# Designing a minibinder against ThiS

The target is ThiS from Belliella, a small sulfur carrier protein of thiamine biosynthesis. The site is a largely hydrophobic patch on its β-strands, bordered by polar and charged residues.

Target sequence: MDFTVNSEAVHISETCTITQLLQDHLNQSPKGIAIAINQTVIPKNEWDNTAISAGDNIILIKATQGG

Starting binder, 94 residues: DIYNFLKKDDDWVPEGKPYSEDENEYVFKLVHKKTGQVLILYIEDEDGSDDENALISITTVDAKDPKKQKTYKVTKKKAKKLIKKLIKKAAKQQ

Predicted structure:
Amino acid sequence: MDFTVNSEAVHISETCTITQLLQDHLNQSPKGIAIAINQTVIPKNEWDNTAISAGDNIILIKATQGG
Amino acid sequence: DIYNFLKKDDDWVPEGKPYSEDENEYVFKLVHKKTGQVLILYIEDEDGSDDENALISITTVDAKDPKKQKTYKVTKKKAKKLIKKLIKKAAKQQ
């Protein structure tokens, strides 16, 4: 399926949760980040149970950037 | 407190309550009353301190251009003034 992360196209051949996206595909620690899907903020306690759908626009917000 | 400050803003309305897994992180979704522009604020309290002179991080993101994220370090006592400046600046970029 195809979706975007910070406006960059991403392709994954199978379904994944937000947690799986961060760990398995982005190698991103959950610390110091926030996630929004289609302009809806998803709390960290829901990441394990939130599946990504084709065509989703994901915003990954990382507080330590730009330093 | 920052949530109540944002609710009183003339041009922006927070959508829902802030999300946080602990006391150190807050995420606000703001929707511009006139244009529908969406801005996300990520606020992280790096120290967990009650000191108003302690630093926090404020990251602003325009939902239409998430690659241009910017993080600002500011004292807790100056945070509201900086937030008001940042959301006003974001509206001018539309």

The binder lays its own sheet over target Ala34, Val41 and Ile61, reaching target Glu8, Gln39 and Lys44 at the edges. Every complex here is a computed model, and every outcome is a prediction rather than a measurement. Substitutions are always in the binder, and each mutant is built from and compared with the incumbent, the best design so far.

## 1. Positions 40 and 42

Phenylalanine goes in place of both Ile40, which touches target Ile61, and Tyr42, which covers target Gly32 to Ala34, Ile61 and Ala63 and hydrogen-bonds to the Ile33 backbone. Computed binding goes up, and both substitutions stay.

Phe40 spans target Ala36, Gln39, Val41, Ile59 and Ile61, while Phe42 keeps most of the old packing without the hydrogen bond. Binder Glu25 and Thr71 gain hydrogen bonds. Broader hydrophobic coverage is a likely reason, though neither substitution is tested alone.

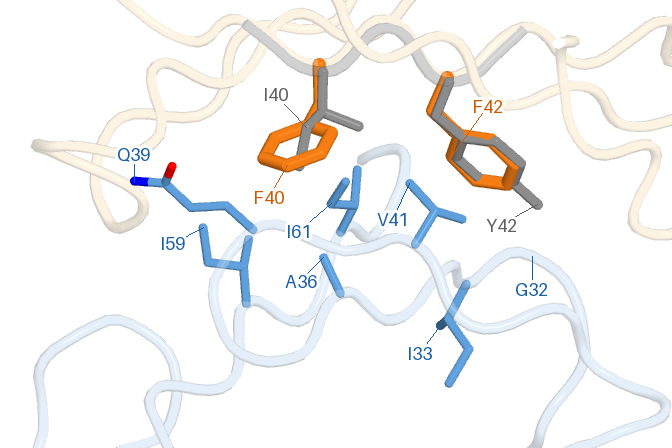
Phenylalanine in place of Ile40 and Tyr42, with old side chains gray, new ones orange, and target residues, including Ile33, Val41 and Ile61, blue. Here and below, any dashes link polar atoms that lie close in one sampled model; the text follows the consensus of the predictions, so the two can differ.

## 2. Positions 19, 21 and 44

This mutant has lysine in place of Tyr19, methionine in place of Glu21 and arginine in place of Glu44. Tyr19 rests on target Val41 and Pro43, Glu21 hydrogen-bonds to the target's Lys44 backbone, and Glu44 only grazes the site. The modelled interaction gets stronger, making this the incumbent.

Lys19 keeps target Val41, Met21 meets target Ala34 and Val41, and Arg44 reaches target Ala63. Binder Thr59 gains a hydrogen bond to the target's Lys62 backbone. Together these may outweigh the lost salt bridge from binder Glu25 to target Lys44.

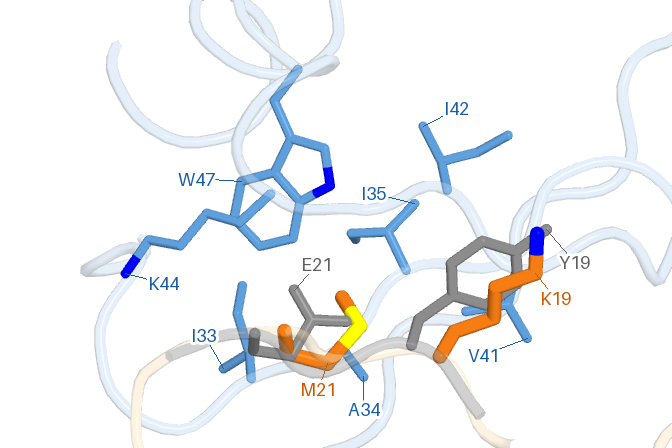
Methionine in place of Glu21 and lysine in place of Tyr19, near target Ala34, Val41 and Lys44.

## 3. Positions 27 and 63

Lysine goes in place of Val27, which contacts target Val41, and methionine in place of binder Ala63, which contacts target Gln39. The pair is predicted to impair binding severely.

No reliable bound arrangement emerges, so contacts offer no explanation. Burying a charge against the hydrophobic patch is one possible cost.

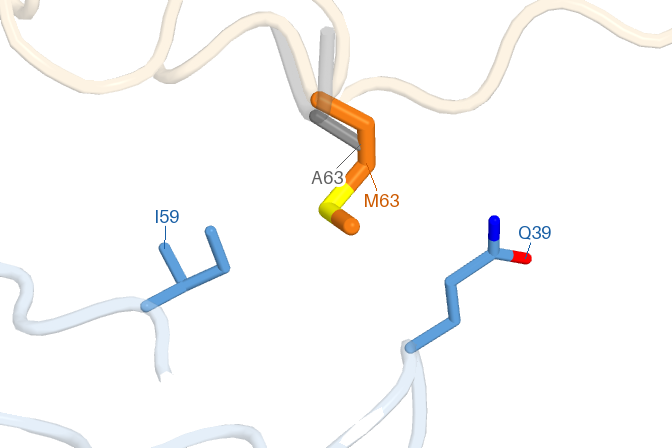
Methionine in place of binder Ala63, near target Gln39 and Ile59.

## 4. Positions 38, 66 and 67

Here tyrosine stands in place of both Val38 and Pro66, and histidine in place of Lys67. Val38 touches target Gln39, Pro66 lies against target Asn6 and Ile59, and Lys67 pairs with target Glu8. Computed binding goes down sharply.

The tyrosines keep the same partners. His67 hydrogen-bonds to the target's Asn6 backbone but gives up the salt bridge. That loss, or the added bulk, could be responsible.

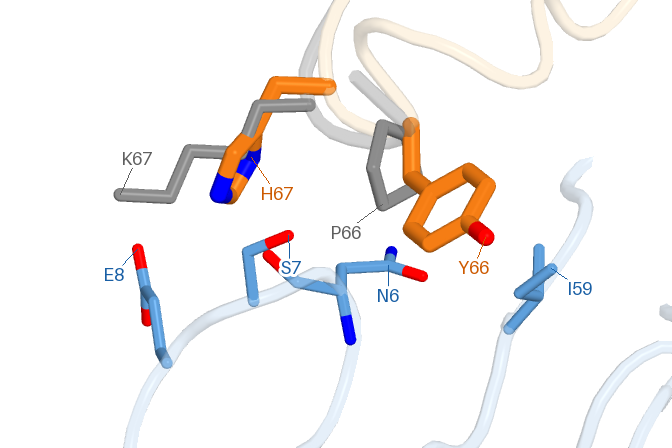
Tyrosine in place of Pro66 and histidine in place of Lys67, near target Asn6, Glu8 and Ile59.

## 5. Positions 42 and 59

Glutamate goes in place of Phe42, which covers target Gly32 to Ala34 and Ile61 to Ala63, and tyrosine in place of Thr59, which meets target Ile61 and the Lys62 backbone. The calculation strongly disfavors this mutant.

Glu42 retains only target Ile61, and Tyr59 touches target Lys62 and Ala63 without threonine's hydrogen bond. A carboxylate probably suits this nonpolar surface poorly, since it is costly to strip of water.

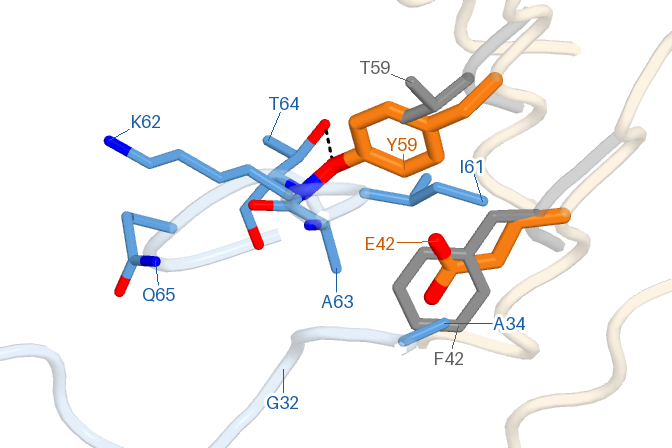
Glutamate in place of Phe42 and tyrosine in place of Thr59, near target Ala34, Ile61 and Lys62.

## 6. Positions 20, 23 and 73

The substitutions are lysine in place of Ser20, proline in place of Glu23 and threonine in place of Lys73. Ser20 brushes target Pro43 and Lys44, and the others make no lasting contact. The modelled interaction gets much weaker.

The binder shifts: Thr73 meets target Thr64, while binder Val38 and Val61 leave target Gln39 and Ile61. The shift may trade central packing for less useful edge contacts.

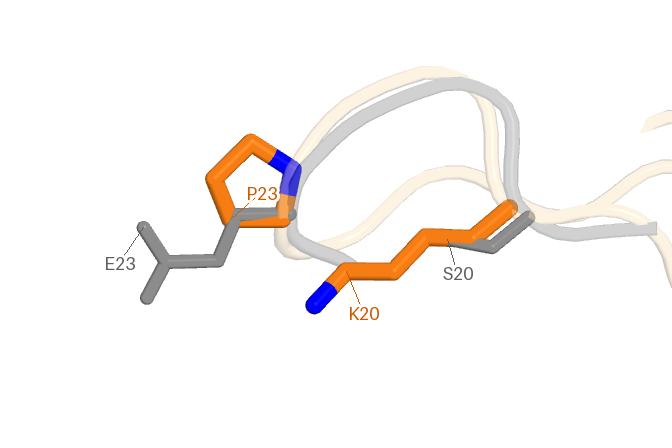
Lysine in place of Ser20 and proline in place of Glu23, with no target residue close enough to draw.

## 7. Positions 19 and 59

Tyrosine returns in place of Lys19, beside target Val41, and leucine goes in place of Thr59, beside target Ile61 and Lys62. This is predicted to diminish binding.

Tyr19 now finds no stable partner. Leu59 touches target Ile61 and Ala63, but its side chain cannot hydrogen-bond to the target backbone. Either loss might matter.

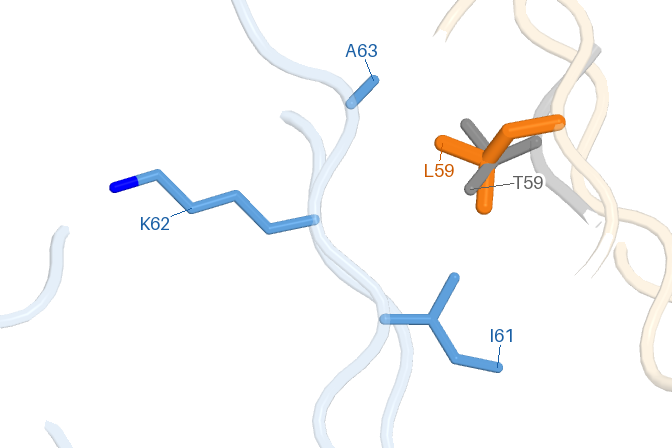
Leucine in place of Thr59, near target Ile61, Lys62 and Ala63.

## 8. Positions 9, 20 and 37

This mutant carries glutamine in place of Asp9, lysine in place of Ser20 and asparagine in place of Gln37. Of these, only Ser20 skims the target, at Pro43 and Lys44. Computed binding goes down.

The new residues hardly engage the target, and binder Lys29 loses its packing against target Gln39. The contacts explain little here.

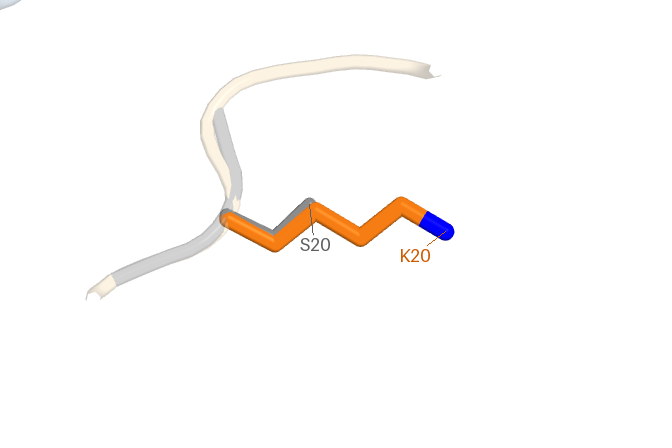
Lysine in place of Ser20, with no target residue in drawing range.

## 9. Positions 1, 20 and 24

Serine goes in place of Asp1, lysine in place of Ser20 and glycine in place of Asn24. Again, only Ser20 lightly touches the target. The combination is predicted to boost binding and becomes the incumbent.

The contacts are essentially unchanged and do not explain the gain. Lys20 also appears in two disfavored mutants, so it cannot simply take the credit.

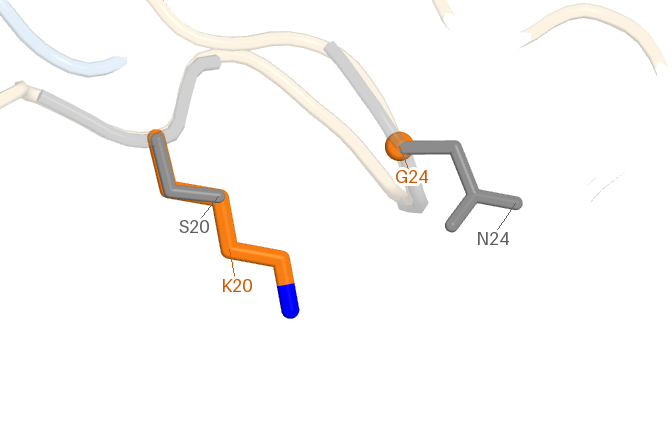
Lysine in place of Ser20 and glycine in place of Asn24, with no target residue near enough to show.

## 10. Positions 42, 63 and 67

Methionine goes in place of Phe42, leucine in place of binder Ala63 and histidine in place of Lys67. The old residues contact the target around Ala34 and Ile61, at Gln39 and at Glu8, respectively. The modelled interaction gets weaker.

Leu63 adds target Ile59, but Met42 misses target Gly32 and Lys62, and His67 again forfeits the salt bridge. Narrower coverage and the missing charge pair are both plausible causes.

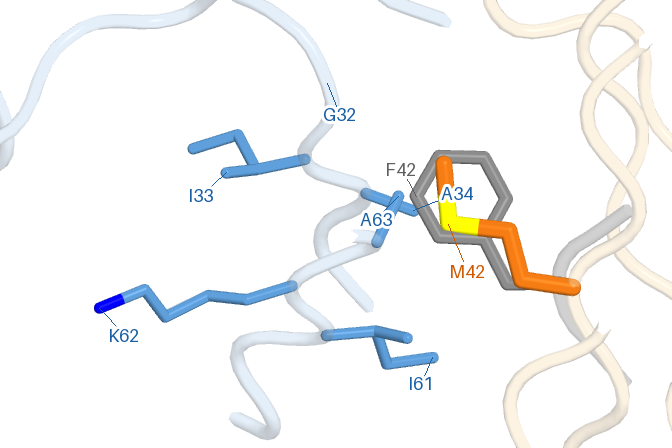
Methionine in place of Phe42, near target Ile33, Ala34 and Ile61.

## 11. Positions 42, 73 and 93

Tyrosine returns in place of Phe42, over target Ala34 and Ile61. With it come arginine in place of Lys73 and asparagine in place of Gln93, two positions without regular contact. Computed binding stays about level, and the incumbent stands.

Tyr42 matches phenylalanine's packing and hydrogen-bonds to the target's Ile33 backbone, while Arg73 grazes target Gln65. The ring seems to matter more than the hydroxyl.

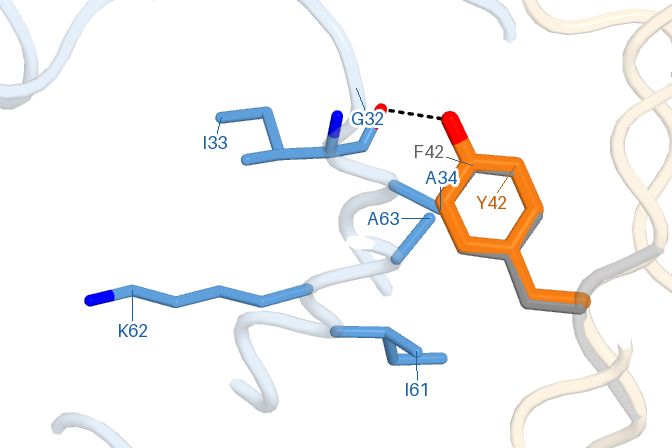
Tyrosine in place of Phe42, near target Gly32, Ile33 and Ile61.

## 12. Positions 69 and 70

Aspartate goes in place of Gln69, which hydrogen-bonds to the target backbone at Leu60 and Lys62, and phenylalanine in place of Lys70, which has no consistent partner. The pair is disfavored by the calculation.

Asp69 scarcely reaches target Lys62, Phe70 adds no contact, and binder Thr59 loses its hydrogen bond. Aspartate is shorter than glutamine and lacks its amide donor, which probably costs it the backbone links.

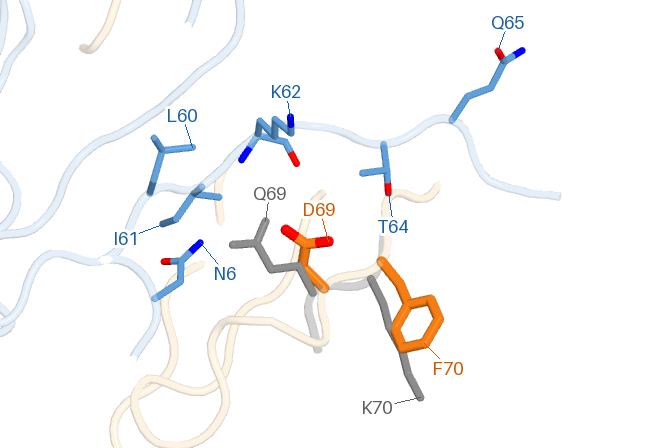
Aspartate in place of Gln69 and phenylalanine in place of Lys70, near target Leu60 and Lys62.

## 13. Positions 25 and 40

This mutant puts leucine in place of Glu25, which brushes target Gly32, and proline in place of Phe40, which spans target Ala36, Gln39, Val41, Ile59 and Ile61. Computed binding drops steeply.

Leu25 finds target Ala63, but Pro40 keeps none of the ring's contacts. Proline also lacks the backbone NH used in strand pairing, so it may distort the binder's sheet.

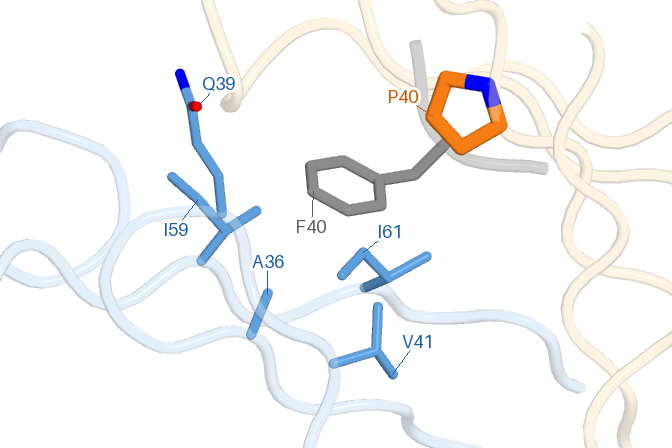
Proline in place of Phe40, with target Ala36, Val41 and Ile61.

## 14. Positions 42, 69 and 71

Valine goes in place of Phe42, leucine in place of Gln69 and asparagine in place of Thr71. Phe42 covers the target around Ala34 and Ile61, Gln69 bonds to its backbone, and Thr71 skims target Lys62 and Thr64. These substitutions are predicted to diminish binding greatly.

Val42 reaches only target Ile61, Leu69 loses the hydrogen bonds, and Asn71 stays marginal. The packing and polar losses likely add up.

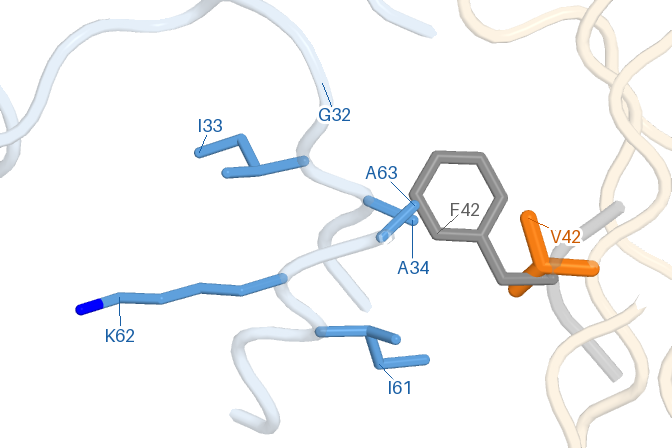
Valine in place of Phe42, with target Gly32, Ala34 and Ile61.

## 15. Positions 23 and 54

Proline goes in place of Glu23 and glycine in place of Ala54, both loop residues without sustained target contact. The calculation favors this mutant, and both substitutions carry forward.

Neither new residue engages the target, but binder Lys20 gains a backbone-to-backbone hydrogen bond with target Lys44. Altered loop geometry may position that strand better. Pro23 also occurs in the strongly disfavored mutant 6, so it is no guarantee of improvement.

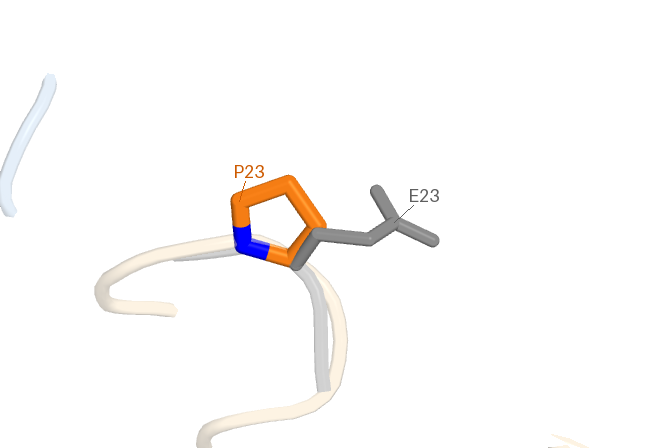
Proline in place of Glu23, with no target residue close enough to appear.

## 16. Positions 25 and 40

Isoleucine goes in place of Glu25, at the fringe near target Gly32, and tryptophan in place of Phe40, over target Val41, Ile59 and Ile61. The modelled interaction gets far weaker.

Ile25 remains marginal, Trp40 loses target Ile59, and binder Lys20 loses its backbone hydrogen bond. The larger ring may fit poorly, although removing Glu25 could also contribute.

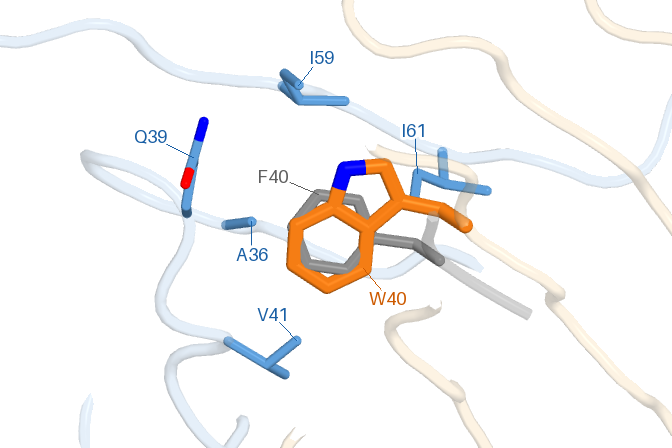
Tryptophan in place of Phe40, near target Gln39, Val41, Ile59 and Ile61.

## 17. Positions 27, 29 and 42

Here leucine stands in place of Val27, glutamine in place of Lys29 and glutamate in place of Phe42. The originals meet the target at Val41, at Gln39 and around Ala34 and Ile61, respectively. The set is predicted to impair binding heavily.

Leu27 adds target Ala34 and Ile61, and Gln29 keeps a hydrogen bond to the target's Gln39 backbone, but Glu42 makes almost no contact. As in mutant 5, exchanging the ring for a charge is the likeliest problem.

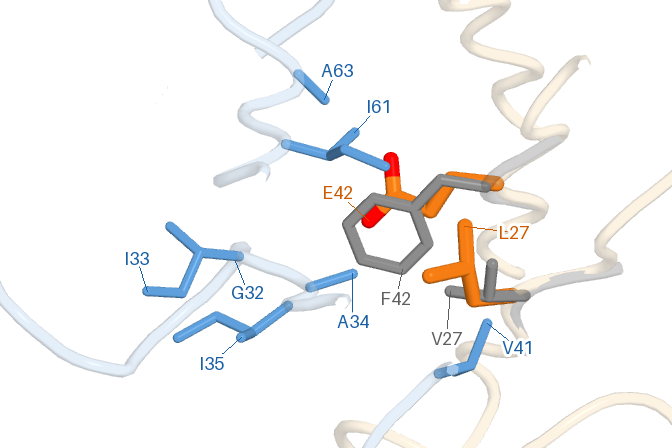
Glutamate in place of Phe42 and leucine in place of Val27, near target Ala34, Val41 and Ile61.

## 18. Positions 21, 42 and 44

Proline goes in place of both Met21 and Phe42, and alanine in place of Arg44. Met21 now touches target Ala34 and Pro43, Phe42 holds its usual patch, and Arg44 has no persistent contact. Computed binding goes down a long way.

The binder cannot be placed on the target with confidence. Prolines in two strands plausibly disrupt the binding sheet.

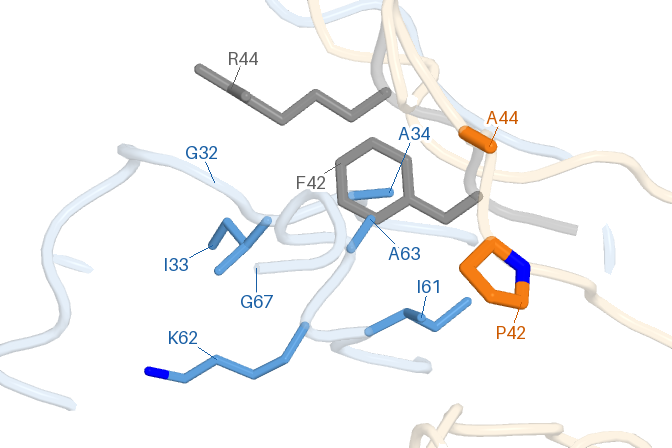
Proline in place of Phe42 and alanine in place of Arg44, with target Gly32, Ile61 and Ala63.

## 19. Positions 25 and 38

Leucine goes in place of both Glu25, which grazes target Gly32, and Val38, which leans on target Gln39. This mutant is strongly disfavored by the calculation.

The leucines pack against those same residues, but binder Lys20 and Asp22 lose contacts with target Lys44, and binder Thr59 slips off target Ile61. Every mutant with a hydrophobic residue at position 25 fares badly, hinting that it should stay polar, though each carries another substitution.

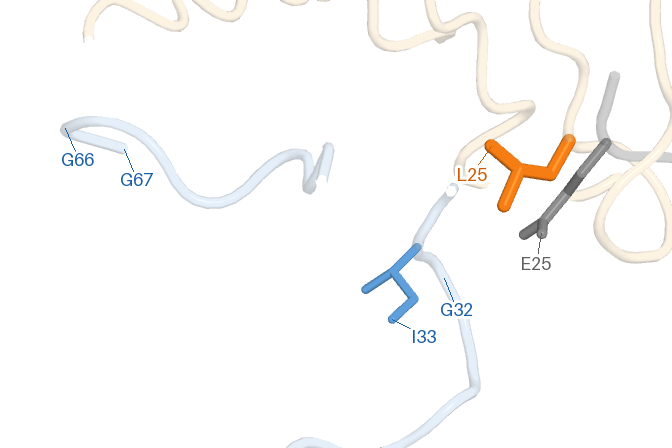
Leucine in place of Glu25, near target Gly32 and Ile33.

## What the predictions favor

The best design is mutant 15, which also carries the substitutions of mutants 1, 2 and 9. Its predicted binding is far stronger than the starting binder's, and its interface is modelled with confidence.

Final binder: SIYNFLKKDDDWVPEGKPKKMDPGEYVFKLVHKKTGQVLFLFIRDEDGSDDENGLISITTVDAKDPKKQKTYKVTKKKAKKLIKKLIKKAAKQQ

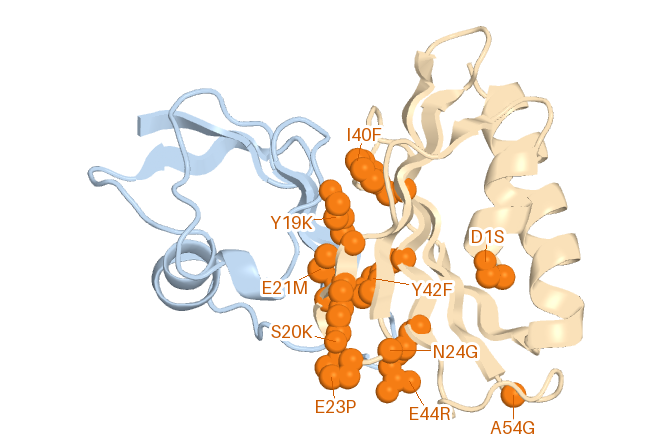
The final complex, with the target pale blue, the binder pale orange and side chains that differ from the start as orange spheres.

The predictions favor a sheet that presents aromatic rings to the target's hydrophobic strands. Phenylalanine at binder position 40 covers target Ala36, Val41, Ile59 and Ile61, while phenylalanine or tyrosine at 42 bridges the target's Gly32 to Ala34 and Ile61 to Ala63 segments. Binder Met21 and the compact Val27, Val38, Thr59, Val61, Ala63 and Pro66 complete the packing.

Around that core, the favored designs use polar partners. Binder Lys29 and Gln69 hydrogen-bond to the target backbone, and binder Lys67 pairs with target Glu8. In the final design, target Lys44 is held by the binder's Lys20 backbone and a salt bridge from binder Asp22.

The calculations argue against proline in the contacting strands, acidic or nonaromatic residues at binder position 42, tryptophan at 40, hydrophobic residues at 25, extra bulk at 38 or 59, and giving up the polar contacts at 67 and 69. Because the substitutions always come in groups, each of these preferences remains an inference.